The site on this thioredoxin family protein from Entomospira poses a largely polar problem. A helix bearing glutamate, glutamine and threonine lies beside a strand bearing arginine and asparagine, with a few aliphatic residues among them. A binder must compensate for the water it displaces from these groups.

Target sequence: MRITILGTGSTYCLALQEQIENILTRHQRAARINIENDMDTIATYDVNITPAIVRNGVLVYDKGYPISMEQLERILLG

Starting nanobody: QVQLVESGGGLVQAGGSLRLSCAASGFTLRSADTYWYRQAPGKEREWVAAIEPGDGSTRYADSVKGRFTISRDNAKNTVYLQMNSLKPEDTAVYYCNVKRKLSPGNKEIYWGQGTQVTVSA

Predicted complex (target, then binder):
Amino acid sequence: MRITILGTGSTYCLALQEQIENILTRHQRAARINIENDMDTIATYDVNITPAIVRNGVLVYDKGYPISMEQLERILLG
Amino acid sequence: QVQLVESGGGLVQAGGSLRLSCAASGFTLRSADTYWYRQAPGKEREWVAAIEPGDGSTRYADSVKGRFTISRDNAKNTVYLQMNSLKPEDTAVYYCNVKRKLSPGNKEIYWGQGTQVTVSA
Repeated sequence: MRITILGTGSTYCLALQEQIENILTRHQRAARINIENDMDTIATYDVNITPAIVRNGVLVYDKGYPISMEQLERILLG
Repeated sequence: QVQLVESGGGLVQAGGSLRLSCAASGFTLRSADTYWYRQAPGKEREWVAAIEPGDGSTRYADSVKGRFTISRDNAKNTVYLQMNSLKPEDTAVYYCNVKRKLSPGNKEIYWGQGTQVTVSA
């Protein structure tokens, strides 16, 4: 599983990365989790609000921080 | 590419000892956080012990403190779990888990296949 957090590398992006890491660990998932902060690359996803989440190349969340634990689990595991 | 292989599980009497191994290939364990988890039948997987990269600082779950010891042999690229004073409640599949930080904002999570530990009364 590949998870990309789109954002400027802010405290919110780091907090989201840690939340994702904890969820995927709890659910016994192998993953690569990166923060993408290059503005030209972020623009290719046509997002309005950061941080946003890309799962395996597909944009799955673009409503910023915070996100509920329940919604984050659905996005990562559904 | 990356593999984690656990070994050393088996059947042991209560009060006995076992040593588990987690051998890594495709990366160097010295540069990663390594964890032992366990999962008893019908229960959620739970954290047991951790060893940090570099200097090898260790942490333990309260249920195993004083009985279990995690260590790393960098020359063999292997992490160990020495389990002493084993109890029937320690019966579980034990899993090696590795978390790598490749760069700021780049993390990876890997799991081994597990090794069975059975402690009989």

Numbering runs sequentially along each chain and follows no antibody scheme. All structures and binding outcomes are computed predictions, with no experimental measurement behind them. Each step edits the incumbent, the best design so far, which is initially the starting nanobody.

## Step 1: I109P

I109, in the binder's CDR3, rests against target E21 and forms a backbone hydrogen bond with target A31. The model reports greatly impaired binding for I109P. No reliable pose emerges, plausibly because proline lacks the amide hydrogen used in strand pairing.

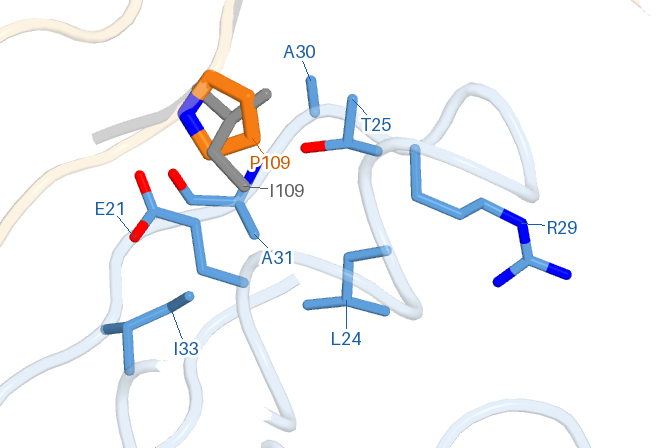
I109P overlaid on the earlier pose near target E21, L24 and A31, with the old side chain gray, the new one orange and target residues blue. These views use one predicted model apiece and draw its polar contacts as dashes; the text counts only contacts that most of the models share.

## Step 2: I109V

I109V shortens the side chain lying against target E21. Its predicted effect is to weaken binding severely, leaving the complex undefined. Valine can still pair with target A31, so side-chain fit probably matters too.

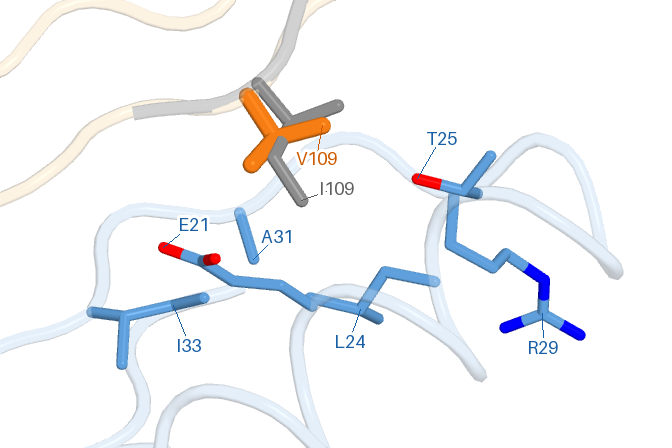
I109V near target E21, L24 and A31.

## Step 3: K99N

K99 in CDR3 touches target T25 and hydrogen-bonds to it. Predicted affinity for K99N is heavily compromised. The binder has no dependable placement, perhaps because asparagine cannot reach the helix.

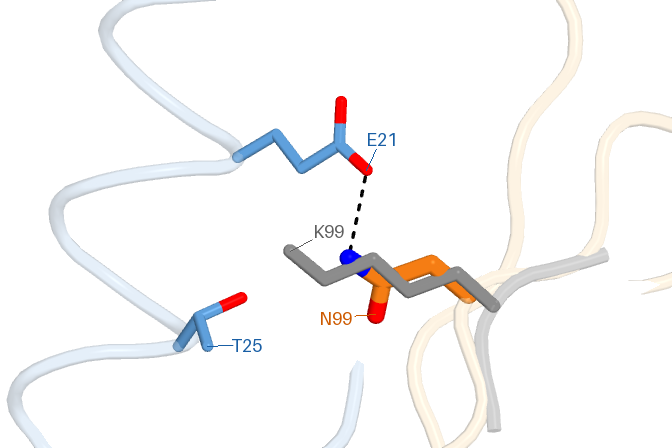
K99N with target E21 and T25.

## Step 4: G105A+I109P

The backbone of G105 in CDR3 bonds to target Q17 and I35, while I109 pairs with target A31. The G105A+I109P variant is predicted to be a far worse binder than the incumbent. Its pose is uncertain, and since proline alone does as much, alanine's effect is unknown.

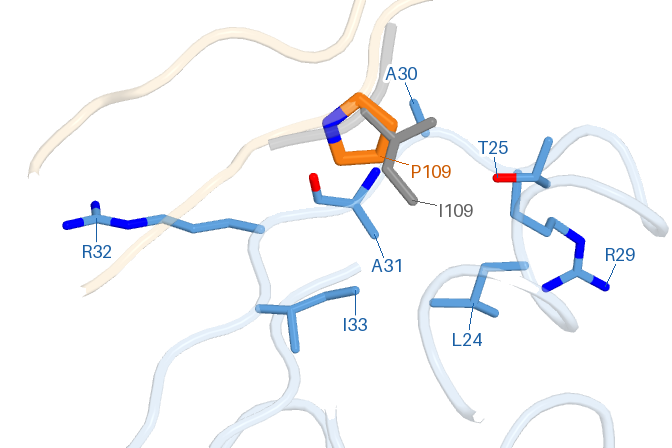
The I109P edit overlaid on the earlier pose beside target A31, R32 and I33.

## Step 5: N97T

N97 in CDR3 only grazes target T25. For N97T, the model gives sharply impaired binding and no settled pose. So slight a contact does not explain the loss.

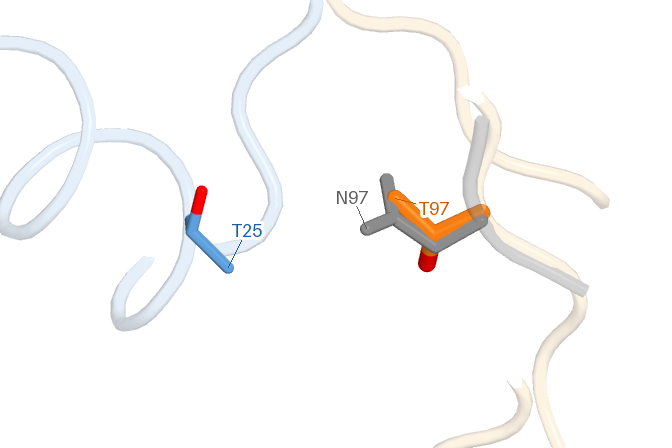
N97T beside target T25.

## Step 6: N97Y+K99N

Binder N97 brushes target T25, and K99 hydrogen-bonds to it. Together, N97Y+K99N is expected to weaken binding greatly. No credible complex forms, but K99N already does this alone, so tyrosine cannot be judged.

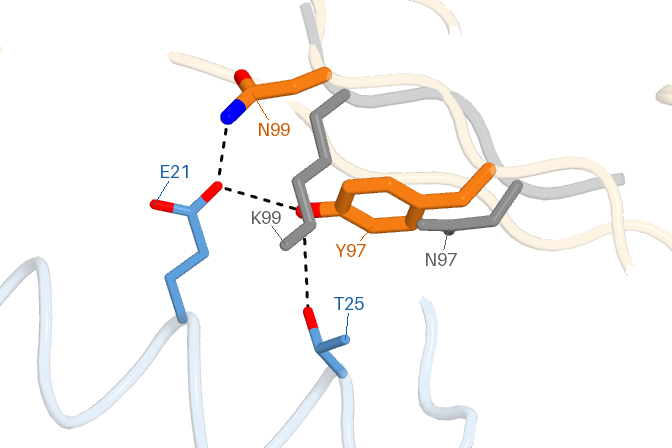
N97Y+K99N with target E21 and T25.

## Step 7: K99A

K99A cuts the lysine that meets target T25 back to a methyl group. Computed affinity is severely compromised, and the pose is unresolved. Both alanine and asparagine fall short here, suggesting a need for lysine's length, its charge, or both.

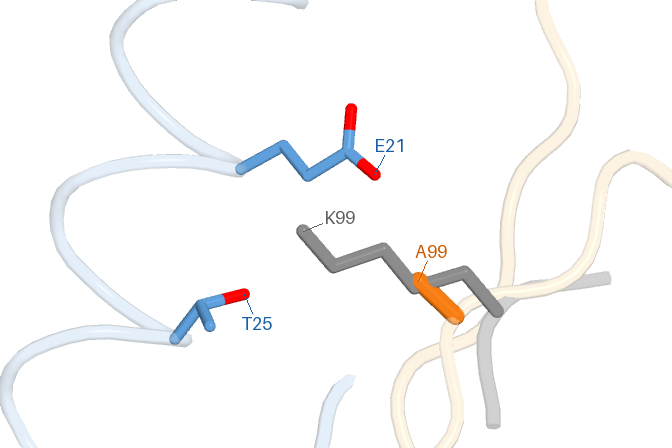
K99A with target E21 and T25.

## Step 8: I109Y

I109Y puts an aromatic ring where isoleucine meets target E21. The variant is modelled as a much poorer binder than the incumbent, without a trustworthy pose. Taken with valine, this suggests a space that suits only a narrow range of shapes.

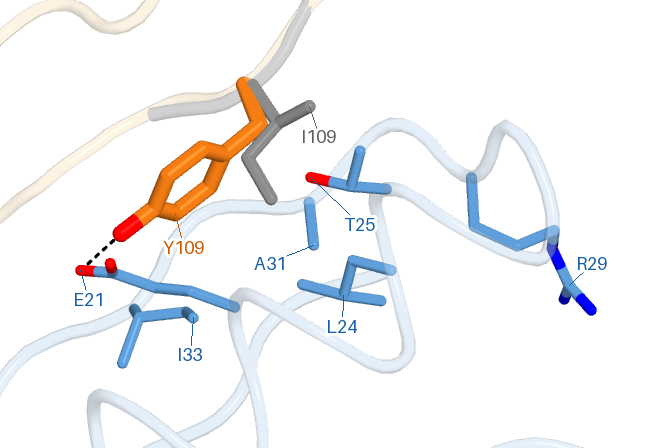
I109Y near target E21, L24 and T25.

## Step 9: G105D+I109V

This pair changes the binder residues whose backbones bond to target Q17 and I35 (G105) and A31 (I109). The model returns strongly impaired binding and cannot place the binder reliably. I109V suffices for such a loss, leaving aspartate's contribution open.

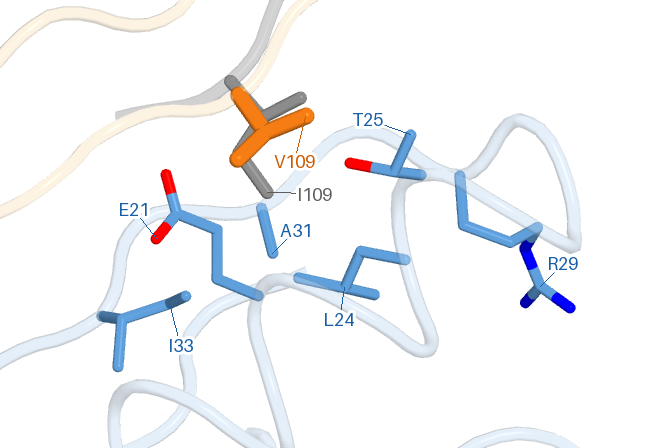
The I109V edit near target E21, L24 and A31.

## Step 10: G105M

G105M adds a long side chain where glycine offers only backbone bonds to target Q17 and I35. The predicted effect is stronger binding, and the variant becomes the incumbent. Methionine keeps both bonds and lies against target I35 and N37, probably adding buried surface without disturbing the pairing.

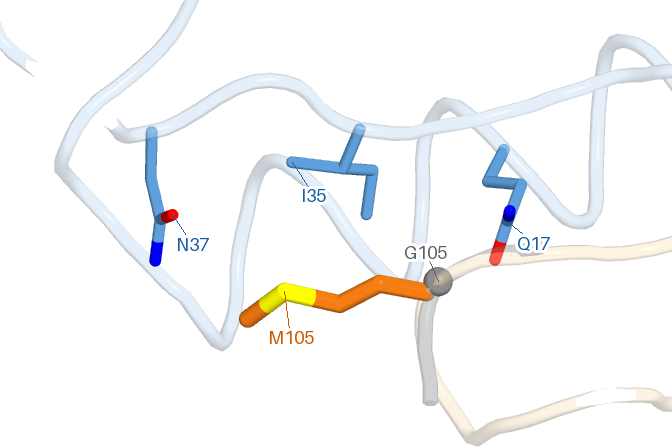
G105M with target Q17, I35 and N37.

## Step 11: I109P

With M105 present, proline again replaces the isoleucine contacting target E21 and A31. Predicted affinity is badly compromised, with no clear pose. Methionine's added contacts apparently cannot offset the change.

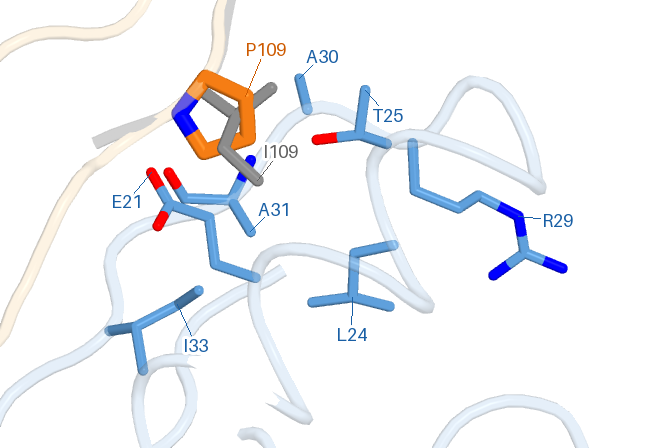
I109P overlaid on the earlier pose near target E21, L24 and A31.

## Step 12: R30S+L102P

Neither R30 in CDR1 nor L102 in CDR3 touches the target consistently. The R30S+L102P variant is predicted to bind better than the incumbent and replaces it. The new residues also lack lasting contacts, although binder K107 now rests against target E21. Proline might restrain the loop favorably, but neither edit can be credited separately.

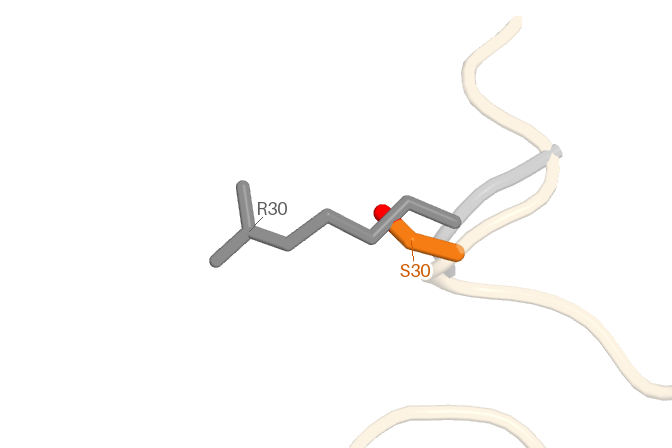
R30S, with no target residue near enough to draw.

## Step 13: N106V

N106 in CDR3 makes only glancing contact with target Q17, I33 and N34. The model indicates improved binding for N106V, which is carried forward. Valine lies against target R32 and N34, and framework W111 gains a hydrogen bond to the backbone of target R29, while binder M105 loses contact with target N37. Valine's preference for extended conformations may steady the paired strand.

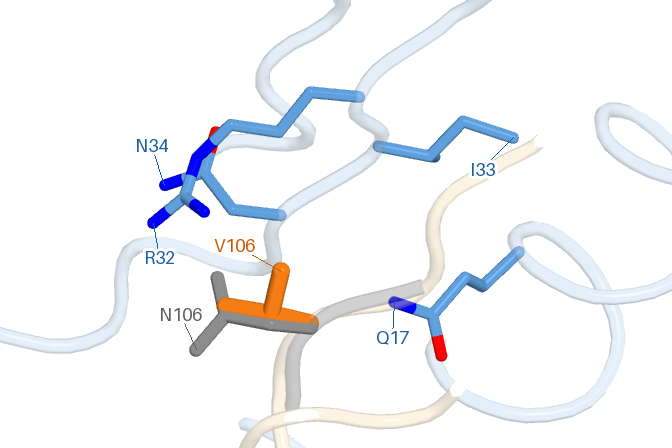
N106V with target Q17, R32, I33 and N34.

## Step 14: I109S

Binder I109 now contacts target L24 as well as E21, and still pairs with A31. I109S is computed to weaken binding drastically, with no convincing pose. A small polar group probably cannot replace isoleucine's nonpolar bulk against the helix.

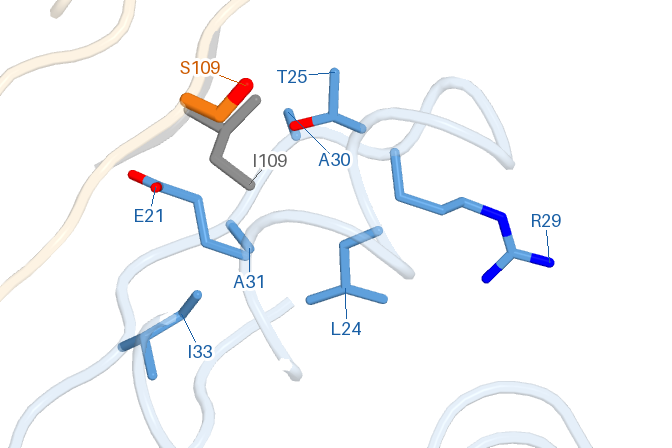
I109S overlaid on the earlier pose near target E21, L24 and A31.

## Step 15: N97L

N97L replaces the asparagine that skims target T25. Predicted affinity is essentially unaltered, and the incumbent stays. Leucine touches T25 just as lightly; binder K99 gains a hydrogen bond to T25, while W111 loses its bond to target R29. Leucine resembles asparagine in shape, so threonine's earlier penalty may reflect branching close to the backbone.

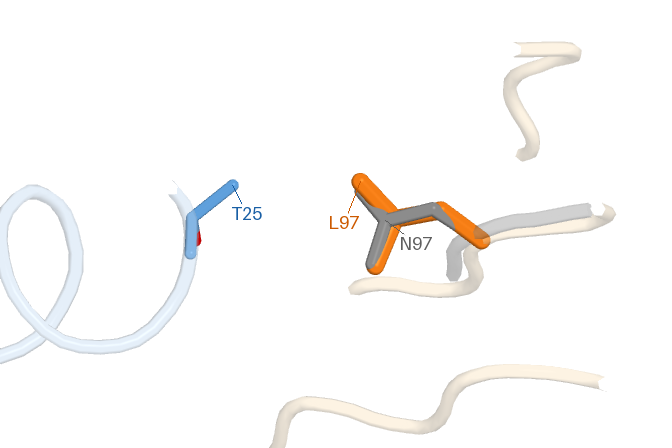
N97L beside target T25.

## Step 16: E108K

E108 in CDR3 lies along target R32 and forms a salt bridge with it. The E108K variant is predicted to be a far weaker binder than the incumbent. Its placement is uncertain, most likely because an attractive charge pair becomes a repulsive one.

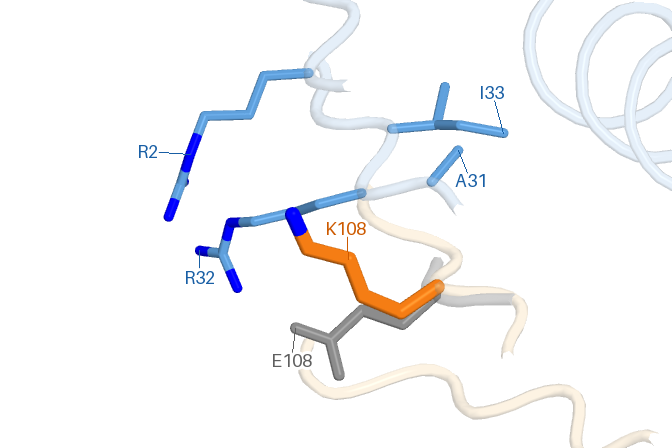
E108K overlaid on the earlier pose near target R2 and R32.

## Step 17: K107R

K107 in CDR3 touches target Q17 and E21, forms a salt bridge with E21 and pairs with the backbone of I33. The model shows about the same binding for K107R, so lysine is retained. Arginine preserves these interactions, hydrogen-bonds to target Q17 and reaches E18, but binder V106 loses contact with target N34. The gains and the loss may cancel.

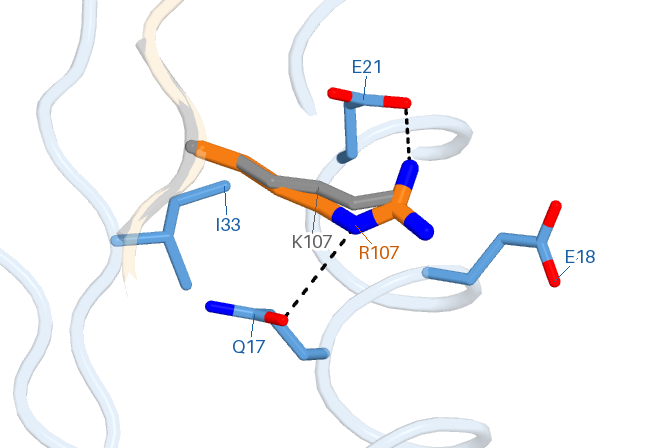
K107R with target Q17, E18, E21 and I33.

## Step 18: N97D+V106Y

Binder N97 lightly touches target T25, and V106 sits against target R32 and N34. N97D+V106Y is predicted to weaken binding greatly. Aspartate still grazes T25, while tyrosine keeps only N34. Binder E108 no longer lies against target R32, and W111 loses its bond to target R29. In the framework, R45 gains hydrogen bonds to target Q28 and the R26 backbone, and Y95 meets Q28. The binder may have shifted, but neither edit can be singled out as the cause.

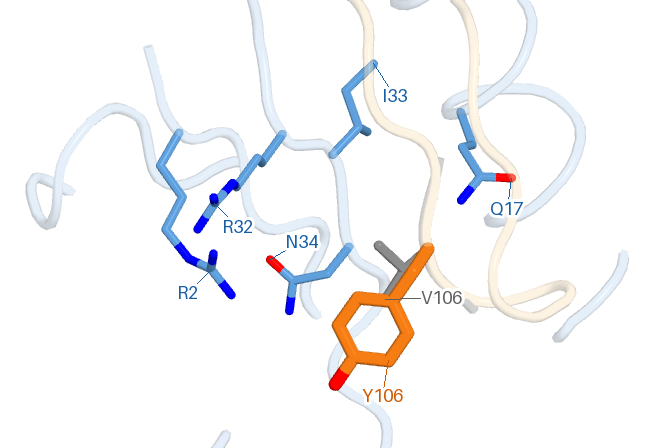
The V106Y edit near target R32, I33 and N34.

## The resulting interface

The best design is the incumbent from step 13, carrying R30S+L102P+G105M+N106V, and it is predicted to bind far better than the start.

Final sequence: QVQLVESGGGLVQAGGSLRLSCAASGFTLSSADTYWYRQAPGKEREWVAAIEPGDGSTRYADSVKGRFTISRDNAKNTVYLQMNSLKPEDTAVYYCNVKRKPSPMVKEIYWGQGTQVTVSA

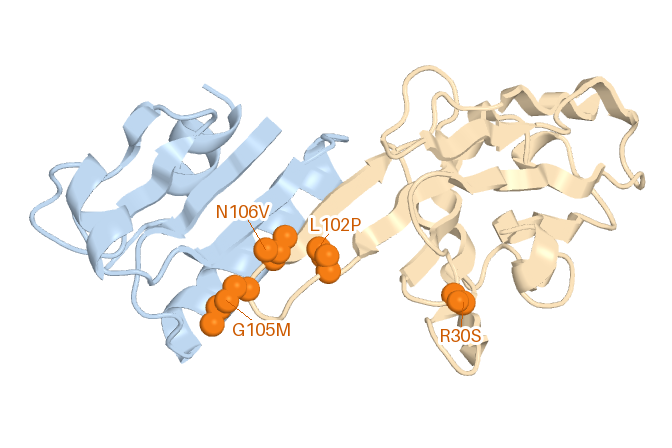
The whole final complex, with the target pale blue, the binder pale orange and side chains that differ from the start as orange spheres.

The predictions favor a CDR3 that pairs with the target's strand, with binder positions 105, 107 and 109 bonding to the backbones of target I35, I33 and A31. Along this stretch they favor methionine at 105 against target G9 and I35, valine at 106 against R32 and N34, lysine or arginine at 107 for E21, glutamate at 108 for R32, and isoleucine at 109 against E21 and L24. Binder K99 reaches target E21 and T25, while framework R45 meets Q28 and W111 covers T25, Q28 and R29. Away from the contacts, binder S30 and P102 are favored as a pair.

The changes to avoid, on these predictions, are proline or a smaller or bulkier residue at 109, a short side chain at 99, charge reversal at 108, threonine at 97 and the combination N97D+V106Y. The modelled gains at the interface come from adding nonpolar side-chain contact where there was little, while keeping the backbone pairing and complementary charges intact.